A histidine is the landmark of this site. It lies near one end of a target helix, has a ring that can stack against greasy or aromatic side chains, and can also form hydrogen bonds. Around it the surface is mixed: greasy patches, a glutamine, a lysine, and a cluster of acidic residues at the helix's other end.

The target is a DUF4269 domain-containing protein from Pontibacillus yanchengensis, and the binder is a 63-residue minibinder. Structures and outcomes alike are computed from the modelled interface; none has been measured by experiment.

Target sequence: MYFDSLKKLQIGNEKQKKAYEAIRKLGIVRDLSAFHPIICGTIPIGIDVEASDLDIVCEVEDFDLFEQMVVHLYKKRKGFRVKRLTVKGIDSVKVNFFWEGLEFELFGQSVPSYLQPAFQHMVIEHYIMGKTPHIRAQVINLKTKGYKTEPAFCKVLELEGDPYEALLQYGKKEGIV

Starting binder sequence: SKRELKRQAKQAFKNYNEKDSKGIVISEEEKAAGRARARTILAGLGNDRQHKAMAQLLIRALQ

Folding the sequences together gives this model.
Amino acid sequence: MYFDSLKKLQIGNEKQKKAYEAIRKLGIVRDLSAFHPIICGTIPIGIDVEASDLDIVCEVEDFDLFEQMVVHLYKKRKGFRVKRLTVKGIDSVKVNFFWEGLEFELFGQSVPSYLQPAFQHMVIEHYIMGKTPHIRAQVINLKTKGYKTEPAFCKVLELEGDPYEALLQYGKKEGIV
Amino acid sequence: SKRELKRQAKQAFKNYNEKDSKGIVISEEEKAAGRARARTILAGLGNDRQHKAMAQLLIRALQ
């Protein structure tokens, strides 16, 4: 599965280009390369709203190791915090900090980065908007009313059930992922 | 053993982070010793990309 979110930011609109420069200046892709970082979320696909996070998924094998590295690299960034959590039975780590006017959110699991839900959802959302361009405006409108991204897509597509699972199943059925 | 090297690398980095968070100055002698230990660890880790990245980062941190 090929989707180059970093390239999308580099060649995109003003907000996307600012995100690209923030990522480049921070050096995060280089410094975390052993964890296969992938830029995910709404900014690379142009459906972000005000105060949207810049999401990065990582494949993390040893959580203590990852935690010590991100503390060293980012603890002096404003708002730095790291916590361990479980997401649907999977051990996870979340890191947040501010840099260049963006809130960065790193999310690590012992799962290849391209198989993590955040990446797969982003790819599915991108293809839906490419196939049916008017959906972009509908999703953005719902998001400004408080919907999260995946619930907004599911409402527009009239998908039932848990939005995050329903959107993933839709993408599998359509051959997108 | 590789397991012991991984444990040593994590502990060394944790110790560094604790000193740095407390503002404790690390002497040039201690830095040099730390870099030497990290290089020995790095040499023994084989193909473990993530633990090698940690050891490499620690060496840079101790410059």
């Amino acid at each position: 599965m090929y989707f180059d979110s970093l390239k999308k930011l580099q060649i995109g609109n003003e907000k996307q280009k600012k995100a690209y420069e923030a990522i480049r200046k921070l050096g995060i892709v280089r410094d975390l390369s052993a964890f296969h970082p992938i830029i995910c979320g709404t900014i690379p696909i142009g459906i972000d709203v005000e105060a949207s996070d810049l999401d990065i998924v990582c494949e993390v094998e040893d959580f203590d190791l990852f935690e010590q590295m991100v503390v060293h690299l980012y603890k002096k960034r404003k708002g730095f915090r790291v916590k361990r959590l479980t997401v649907k039975g999977i051990d996870s780590v979340k890191v947040n900090f501010f840099w260049e006017g963006l809130e960065f959110e790193l999310f690590g699991q012992s799962v290849p980065s391209y198989l993590q839900p955040a990446f797969q959802h982003m790819v599915i959302e991108h293809y839906i908007m490419g196939k049916t361009p008017h959906i972009r405006a509908q999703v953005i409108n719902l998001k400004t009313k408080g919907y999260k991204t995946e619930p907004a897509f599911c409402k527009v597509l009239e998908l039932e059930g848990d939005p995050y699972e329903a959107l993933l199943q839709y993408g599998k059925k359509e051959g997108i992922v | 053993s590789k397991r012991e090297l991984k444990r040593q690398a994590k502990q060394a980095f944790k110790n560094y982070n604790e000193k740095d968070s407390k503002g404790i100055v690390i002497s040039e002698e201690e830095k040099a010793a730390g870099r030497a230990r990290a290089r020995t660890i790095l040499a023994g880790l084989g193909n473990d990309r993530q633990h090698k990245a940690m050891a490499q980062l620690l060496i840079r941190a101790l410059q």

The landmark is the target's His72. In the starting model, the binder's helices 1 and 3 lie against the target helix that carries it. Binder residues Phe13, Tyr16 and Leu57 gather around His72, while binder Lys10 reaches the acidic end at the target's Asp62. Each trial below is compared with the working design, which at first is the starting binder.

## Trial 1: positions 13 and 54

The edits are glutamine in place of Phe13, on binder helix 1, and glutamic acid in place of Met54, on helix 3. Phe13 rests against the target's Met69 and His72; Met54 covers the target's Leu65 and Met69.

According to the prediction, the double variant binds the target far worse than the working design, which stays unchanged. The model gives no reliable placement for either new side chain, so there are no new contacts to read. A likely reason is that a polar and a charged group replace two greasy ones beside Met69.

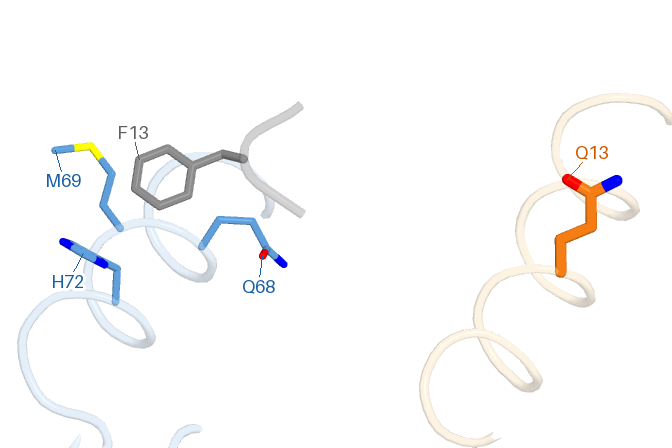
Glutamine in place of Phe13, near the target's Gln68, Met69 and His72, laid onto the earlier design's pose; the old side chain is gray, the new one orange and the target's residues blue. These views use one predicted model apiece and draw its polar contacts as dashes; the discussion ignores those that don't recur across predictions.

## Trial 2: positions 13 and 14

The edits are leucine in place of Phe13 and glutamic acid in place of Lys14, neighbors on helix 1. Phe13 touches the target's Met69 and His72, and Lys14 lies along the target's Gln68.

Incorporating both edits is predicted to reduce affinity, so neither is kept. Yet Leu13 touches Gln68, Met69 and His72, and Glu14 still lies along Gln68. Binder Lys10 also reaches the target's Asp64, and binder Asn17 gains a hydrogen bond to His72. These contacts do not explain the drop.

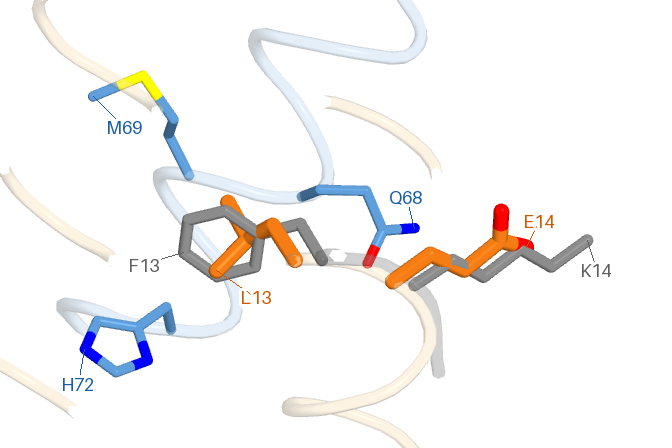
Leucine in place of Phe13 and glutamic acid in place of Lys14, with the target's Gln68, Met69 and His72.

## Trial 3: positions 13 and 57

The edits are threonine in place of Phe13, on helix 1, and valine in place of Leu57, on helix 3. Phe13 contacts the target's Met69 and His72; Leu57 covers Met69, His72 and Leu73.

For this variant, the predicted target affinity is lower than that of the working design, which stands. Thr13 now meets only the target's Gln68, and Val57 keeps Met69 and His72 but gives up Leu73. Elsewhere binder Asp20 gains a salt bridge with the target's Lys76. The likely reason is size: two smaller side chains cover less of the greasy surface.

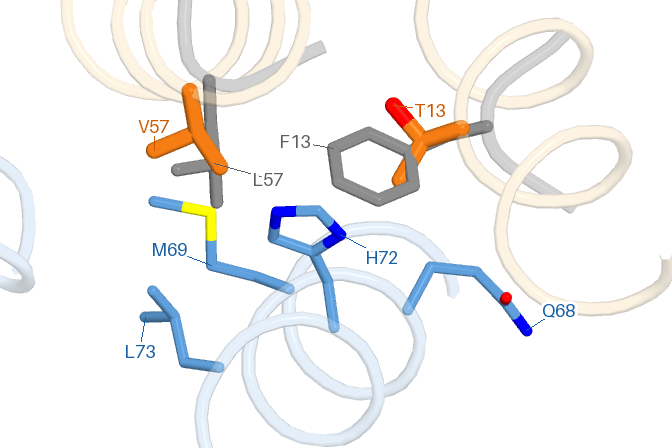
Valine in place of Leu57 and threonine in place of Phe13, with the target's Gln68, Met69, His72 and Leu73.

## Trial 4: positions 14 and 50

The edits are asparagine in place of Lys14, on helix 1, and tyrosine in place of Gln50, on helix 3. Lys14 lies along the target's Gln68. Gln50 hydrogen-bonds to the target's backbone at Ala34, Glu59 and Glu61, and its side chain also touches Ala34, Phe35, Glu61 and Leu65.

With both edits considered, binding is expected to decrease greatly relative to the working design, and they are dropped. Asn14 still meets Gln68, and Tyr50 touches the same four residues, but all three backbone hydrogen bonds are gone. Binder Arg49 also loses its hydrogen bond to the target's His36. The lost hydrogen bonds at position 50 are a plausible cause.

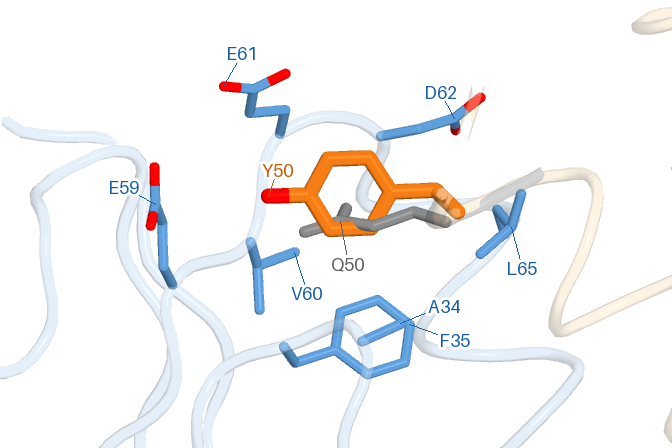
Tyrosine in place of Gln50, with the target's Ala34, Phe35, Glu59, Val60, Glu61, Asp62 and Leu65.

## Trial 5: positions 10 and 49

The edits are histidine in place of Lys10, on helix 1, and threonine in place of Arg49, on helix 3. Lys10 forms a salt bridge with the target's Asp62 and rests on Leu65. Arg49 covers the target's Ala34 and hydrogen-bonds to His36.

Per the model, the pair probably impairs recognition of the target, and the working design is kept. His10 hydrogen-bonds to Asp62 and touches Asp64 and Leu65, while Thr49 only grazes Ala34. One likely factor is that threonine is too short to replace arginine's contacts.

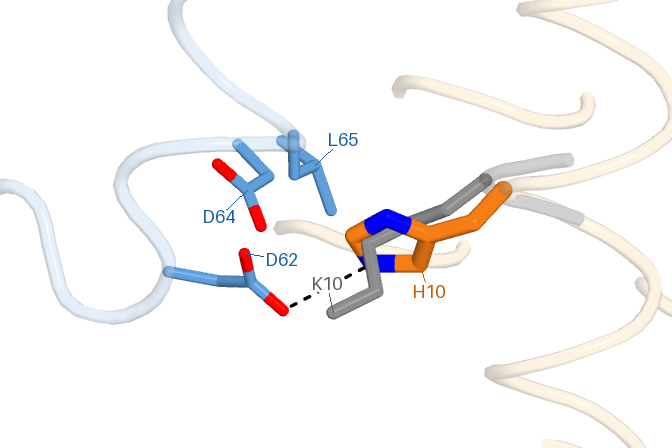
Histidine in place of Lys10, with the target's Asp62, Asp64 and Leu65.

## Trial 6: positions 53 and 60

The edits are valine in place of Ala53 and glutamine in place of Arg60, both on helix 3. Ala53 makes only slight contact with the target's Ala34 and Met69; Arg60 forms a salt bridge with the target's Asp31.

With these edits in place, the binder is predicted to underperform the working design by a wide margin, so both are discarded. Val53 presses on Met69, but Gln60 holds no lasting contact. Binder Tyr16 also comes away from the target's His72, and Gln50 loses its contacts with Glu61. Loss of the charge pairing with Asp31 may contribute.

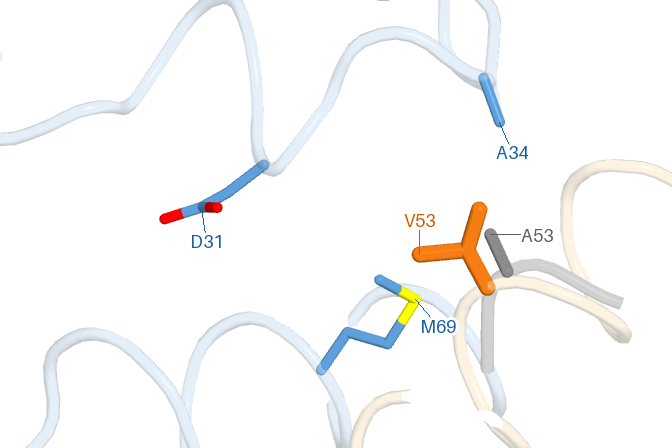
Valine in place of Ala53, with the target's Asp31, Ala34 and Met69.

## Trial 7: positions 17 and 20

The edits are tyrosine in place of Asn17 and asparagine in place of Asp20, both on helix 1. Asn17 hydrogen-bonds to the side chain and backbone of the target's Gln68 and touches Val71. Asp20 forms a salt bridge with the target's Lys75.

According to the prediction, this variant binds the target far worse than the working design, which remains in force. Tyr17 leans on Val71 and Lys75 without the hydrogen bonds to Gln68, and Asn20 has no lasting partner. The neutral asparagine cannot form a salt bridge with Lys75, which probably matters.

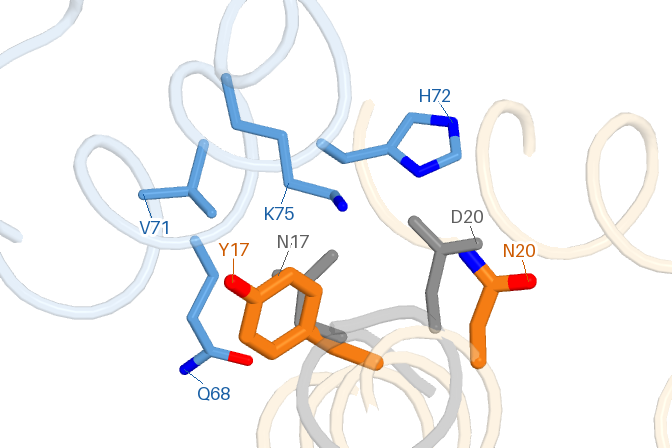
Tyrosine in place of Asn17 and asparagine in place of Asp20, with the target's Gln68, Val71, His72 and Lys75.

## Trial 8: positions 20 and 50

The edits are glutamine in place of Asp20, on helix 1, and asparagine in place of Gln50, on helix 3. Asp20 pairs with the target's Lys75. Gln50 hydrogen-bonds to the target's backbone at Ala34, Glu59 and Glu61.

Incorporating the two is predicted to reduce affinity sharply, and neither goes forward. The model cannot place the new side chains dependably, so their contacts stay unknown. Removing the negative charge opposite Lys75 is one plausible cost.

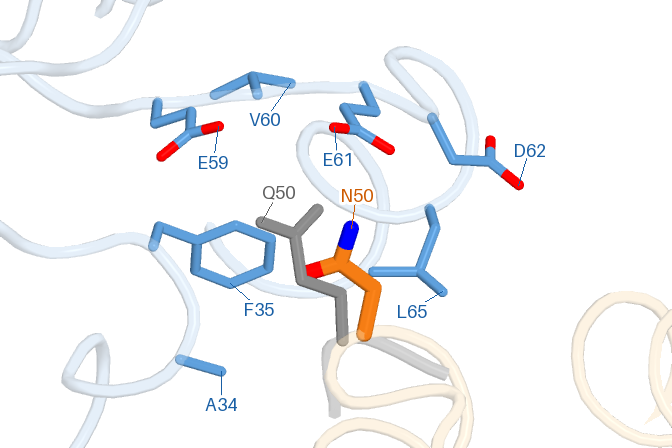
Asparagine in place of Gln50, with the target's Ala34, Phe35, Glu59, Val60, Glu61, Asp62 and Leu65.

## Trial 9: positions 17 and 30

The edits are leucine in place of Asn17, on helix 1, and alanine in place of Glu30, on helix 2. Asn17 hydrogen-bonds to the target's Gln68 and touches Val71; Glu30 has no lasting contact with the target.

For this variant, the predicted target affinity is higher than that of the working design. Both edits are carried forward, giving a new working design. Leu17 gives up the hydrogen bonds and rests on Gln68 and His72, while Ala30 still touches nothing. Binder Met54 now meets Gln68, and Lys14 largely withdraws from it. Greasy contact beside His72 may repay the lost hydrogen bonds, though the two edits were not separated.

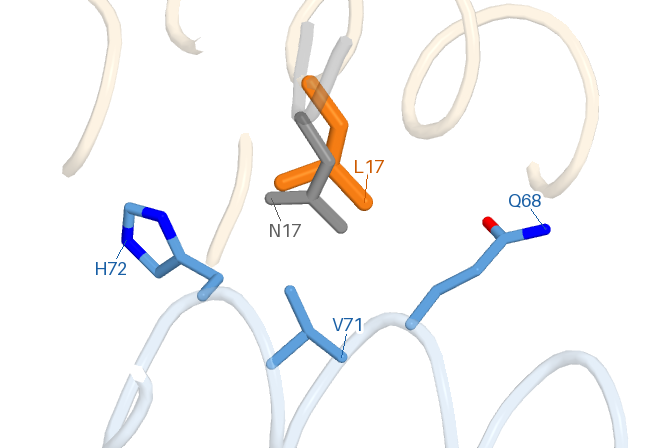
Leucine in place of Asn17, with the target's Gln68, Val71 and His72.

## Trial 10: positions 10 and 14

The edits are asparagine in place of Lys10 and glycine in place of Lys14, both on helix 1. Lys10 forms a salt bridge with the target's Asp62 and rests on Leu65; Lys14 now only brushes the target's Gln68.

Once both are considered, binding is expected to decrease greatly relative to the working design, which is retained. Asn10 hydrogen-bonds to Asp62, and its own backbone does so to Gln68. Gly14 has only a glancing contact, and binder Met54 loses Gln68. Neutral asparagine cannot supply lysine's charge opposite Asp62, a likely part of the loss.

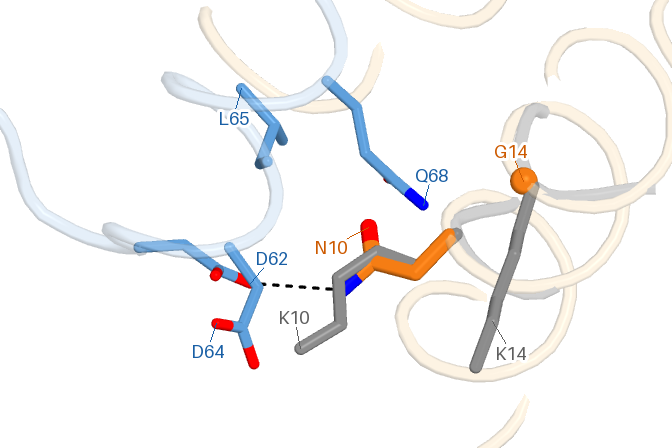
Asparagine in place of Lys10 and glycine in place of Lys14, with the target's Asp62, Asp64, Leu65 and Gln68.

## Trial 11: positions 53 and 57

The edits are valine in place of Ala53 and phenylalanine in place of Leu57, both on helix 3. Ala53 lightly touches the target's Ala34 and Met69; Leu57 covers Met69, His72 and Leu73.

Per the model, the pair probably impairs recognition of the target severely, and it is set aside. Neither new side chain has a trustworthy position. Both are larger than the ones they replace, so crowding is possible, but no contacts are available to confirm it.

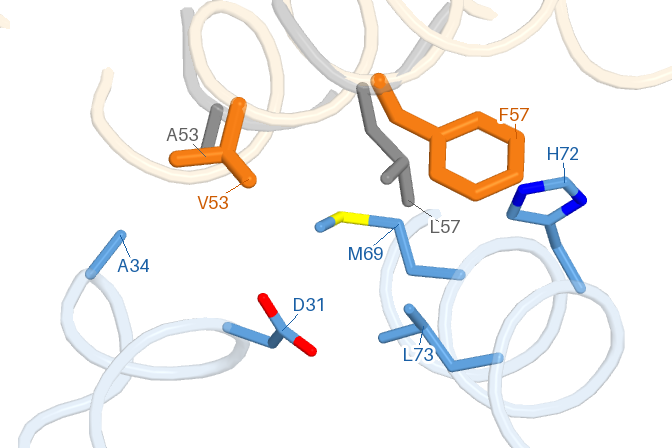
Phenylalanine in place of Leu57 and valine in place of Ala53, laid onto the earlier design's pose, with the target's Asp31, Ala34, Met69, His72 and Leu73.

## Trial 12: positions 10 and 16

The edits are arginine in place of Lys10 and leucine in place of Tyr16, both on helix 1. Lys10 pairs with the target's Asp62 and rests on Leu65; Tyr16 lies against the target's His72.

With both in place, the binder is predicted to underperform the working design by a large margin, so neither is adopted. Arg10 keeps the salt bridge but not the contact with Leu65, and Leu16 scarcely meets His72. Binder Arg49 also loses its hydrogen bond to the target's His36. Losing tyrosine's aromatic ring beside His72 is one plausible cause.

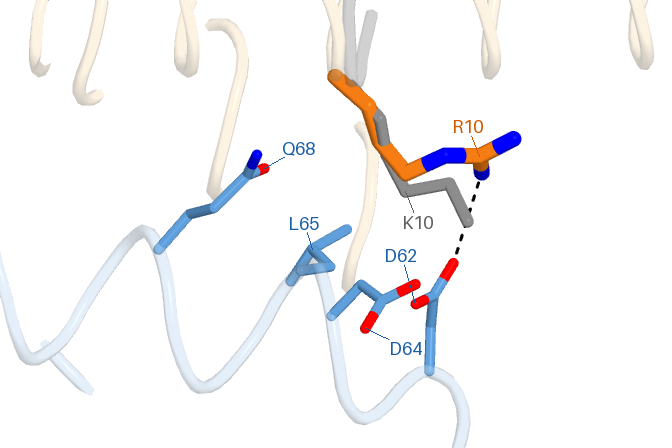
Arginine in place of Lys10, with the target's Asp62, Asp64, Leu65 and Gln68.

## Trial 13: positions 10 and 49

The edits are glutamic acid in place of Lys10, on helix 1, and isoleucine in place of Arg49, on helix 3. Lys10 pairs with the target's Asp62. Arg49 touches the target's Ala34 and His36 and hydrogen-bonds to the latter.

According to the prediction, the variant binds the target far worse than the working design, which does not change. The model settles on no dependable position for either new residue. At position 10, a negative charge would face the negative Asp62, so repulsion is a reasonable suspicion.

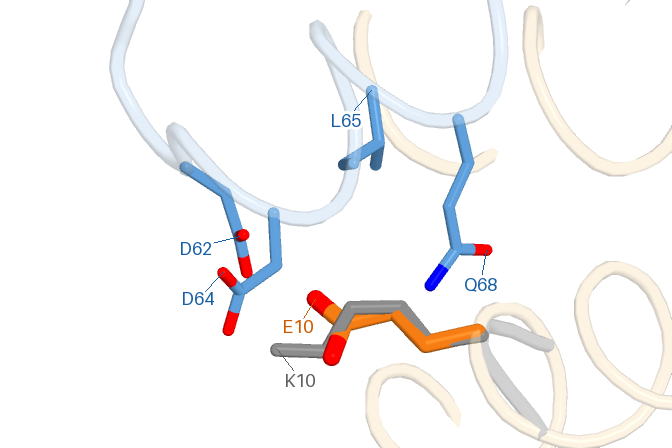
Glutamic acid in place of Lys10, laid onto the earlier design's pose, with the target's Asp62, Asp64, Leu65 and Gln68.

## Trial 14: positions 17 and 51

The edits are glutamine in place of Leu17, on helix 1, and tyrosine in place of His51, on helix 3. Leu17 rests on the target's Gln68 and His72; His51 rests on the target's Leu65.

Incorporating both is predicted to reduce affinity, and the working design keeps Leu17 and His51. Gln17 hydrogen-bonds to the backbone of Gln68 but leaves His72. Tyr51 hydrogen-bonds to the target's Asp62 and covers Asp62 and Leu65. Binder Lys10 gains a salt bridge with Asp64, while Phe13 loses Met69. The loss of greasy contact at position 17 may outweigh the gains.

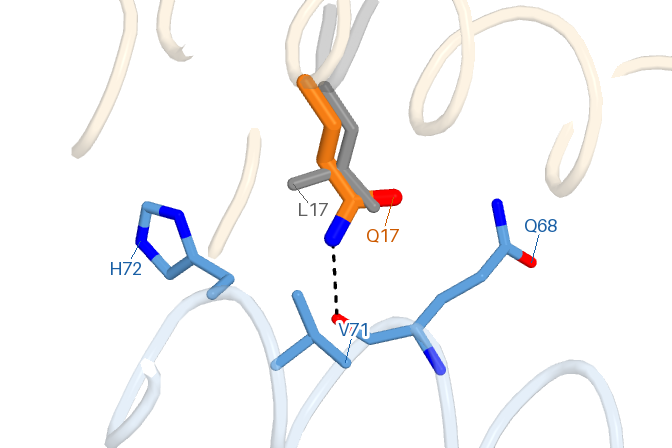
Glutamine in place of Leu17, with the target's Gln68, Val71 and His72.

## Trial 15: positions 49 and 61

The edits are serine in place of Arg49 and valine in place of Ala61, both on helix 3. Arg49 touches the target's Ala34 and His36, with a hydrogen bond to the latter; Ala61 only skims His72.

For this variant, the predicted target affinity is much lower than that of the working design, and the edits are rejected. Ser49 has a faint contact with Ala34, while Val61 now presses on His72. Binder Phe13 loses Met69, and Leu57 loses Leu73. Serine is probably too small to do arginine's work.

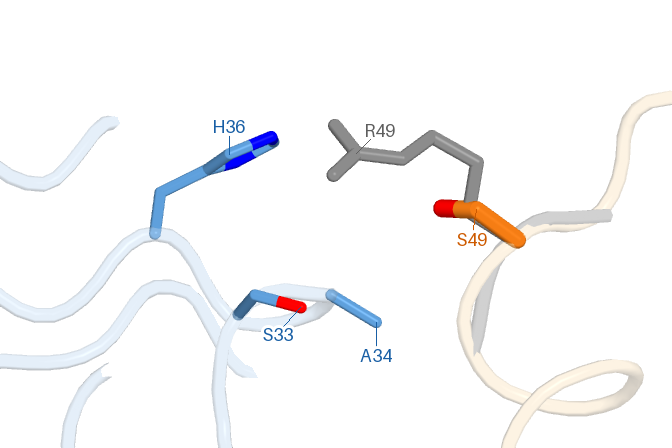
Serine in place of Arg49, with the target's Ser33, Ala34 and His36.

## Trial 16: positions 20 and 59

The edits are lysine in place of Asp20, on helix 1, and leucine in place of Ile59, on helix 3. Asp20 forms a salt bridge with the target's Lys75; Ile59 has no lasting contact with the target.

Once these edits are considered, binding is expected to decrease greatly relative to the working design, which carries on intact. Lys20 finds no lasting partner, nor does Leu59, and binder Phe13 loses the target's Met69. Putting a positive charge near Lys75 probably replaces attraction with repulsion.

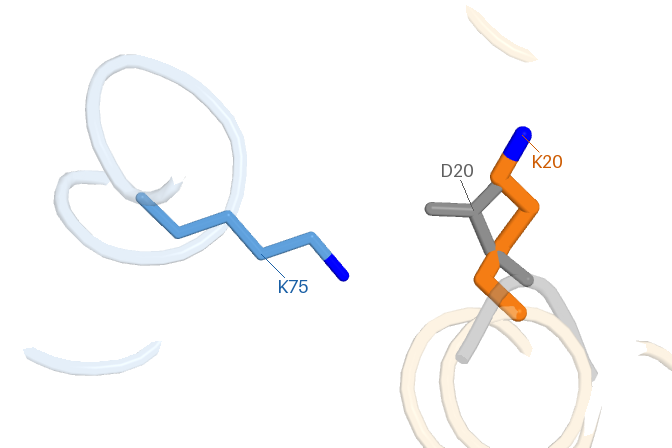
Lysine in place of Asp20, with the target's Lys75.

## Trial 17: positions 14 and 49

The edits are leucine in place of Lys14, on helix 1, and glutamine in place of Arg49, on helix 3. Lys14 only brushes the target's Gln68; Arg49 touches Ala34 and His36 and hydrogen-bonds to His36.

Per the model, the pair probably impairs recognition of the target badly, and it is not taken up. Leu14 has the same slight contact as before, while Gln49 loses His36 and hardly meets Ala34. The shorter, neutral side chain at position 49 is the more visible loss.

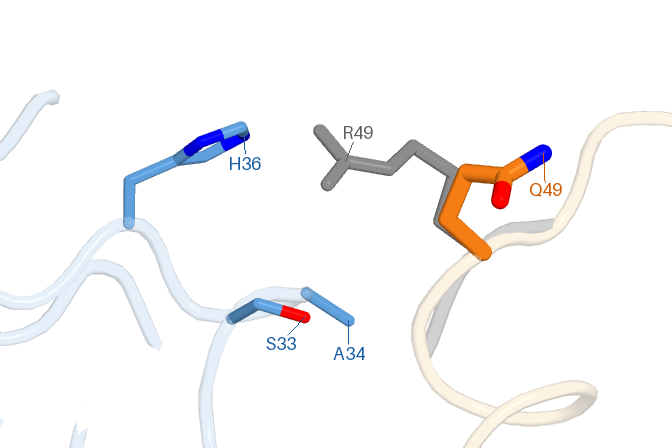
Glutamine in place of Arg49, with the target's Ser33, Ala34 and His36.

## Trial 18: positions 51 and 54

The edits are tyrosine in place of His51 and glutamine in place of Met54, both on helix 3. His51 rests on the target's Leu65; Met54 touches Leu65, Gln68 and Met69.

With both in place, the binder is predicted to outperform the working design, and both edits are carried forward. Tyr51 hydrogen-bonds to the target's Asp62 and covers Asp62 and Leu65. Gln54 stays against Leu65 and Met69 and hydrogen-bonds to Gln68. Binder Lys10 gains a salt bridge with Asp64, though Phe13 loses Met69. Both new side chains combine polar and nonpolar contact, which plausibly suits this mixed surface.

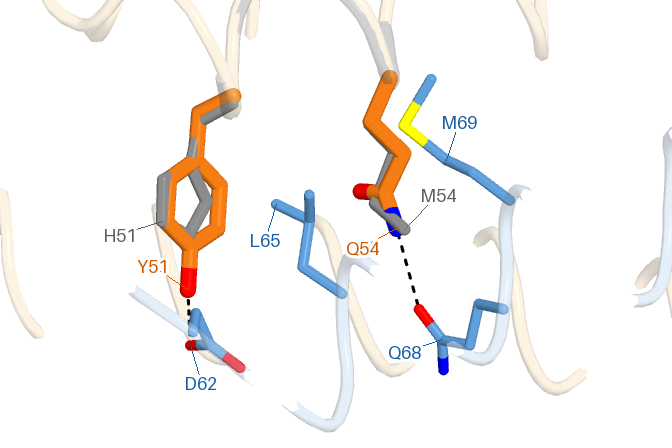
Glutamine in place of Met54 and tyrosine in place of His51, with the target's Asp62, Leu65, Gln68 and Met69.

## The resulting design

The best design overall is the one from trial 18. It differs from the start by leucine in place of Asn17, alanine in place of Glu30, tyrosine in place of His51 and glutamine in place of Met54, and it is predicted to bind better than the start.

Final binder sequence: SKRELKRQAKQAFKNYLEKDSKGIVISEEAKAAGRARARTILAGLGNDRQYKAQAQLLIRALQ

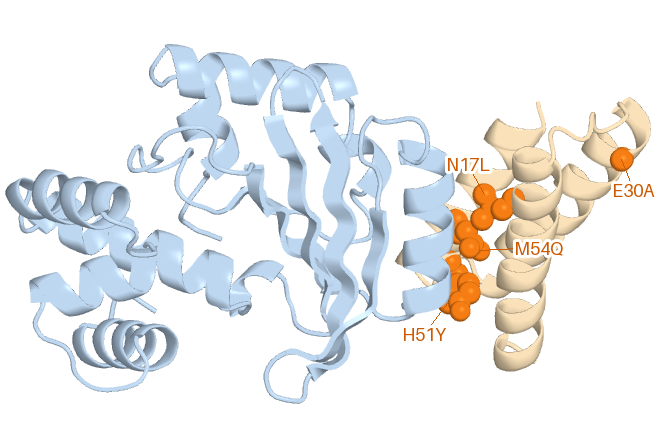
The whole final complex, with the target in pale blue, the binder in pale orange, and the side chains that differ from the start as orange spheres.

## What this target wants from a binder

Because most edits were tried in pairs, these lessons are what the predictions favor, not isolated effects.

At the acidic end, they favor lysine at binder position 10, facing the target's Asp62 and Asp64. Histidine, asparagine, arginine and glutamic acid all appear in weaker variants, so positive charge alone may not suffice. Tyrosine at position 51 adds contact with Asp62 and Leu65, but it appears in one weaker pair and one stronger pair.

Around the target's His72, they favor greasy or aromatic side chains: Phe13, Tyr16, Leu17 and Leu57. Polar replacements at 13 and 17 fall in weaker variants, but so do leucine at 13 and tyrosine at 17, so shape seems to matter too. Beside this patch, position 54 appears to accept an uncharged polar glutamine, whereas the pair containing glutamic acid there fares far worse.

At the far end of the helix, position 20 wants a negative charge for the target's Lys75; asparagine, glutamine and lysine all accompany large predicted losses. Along the target's strand and loop, Gln50 is favored for its backbone hydrogen bonds, and Arg49 for its reach to Ala34.

Avoid negative charge at position 10, positive charge at position 20, and short side chains at position 49. Be wary of valine at position 53, which appears in two much weaker pairs. Position 14 remains unclear: its replacements all sit in weaker variants, but its contacts are too slight to say why.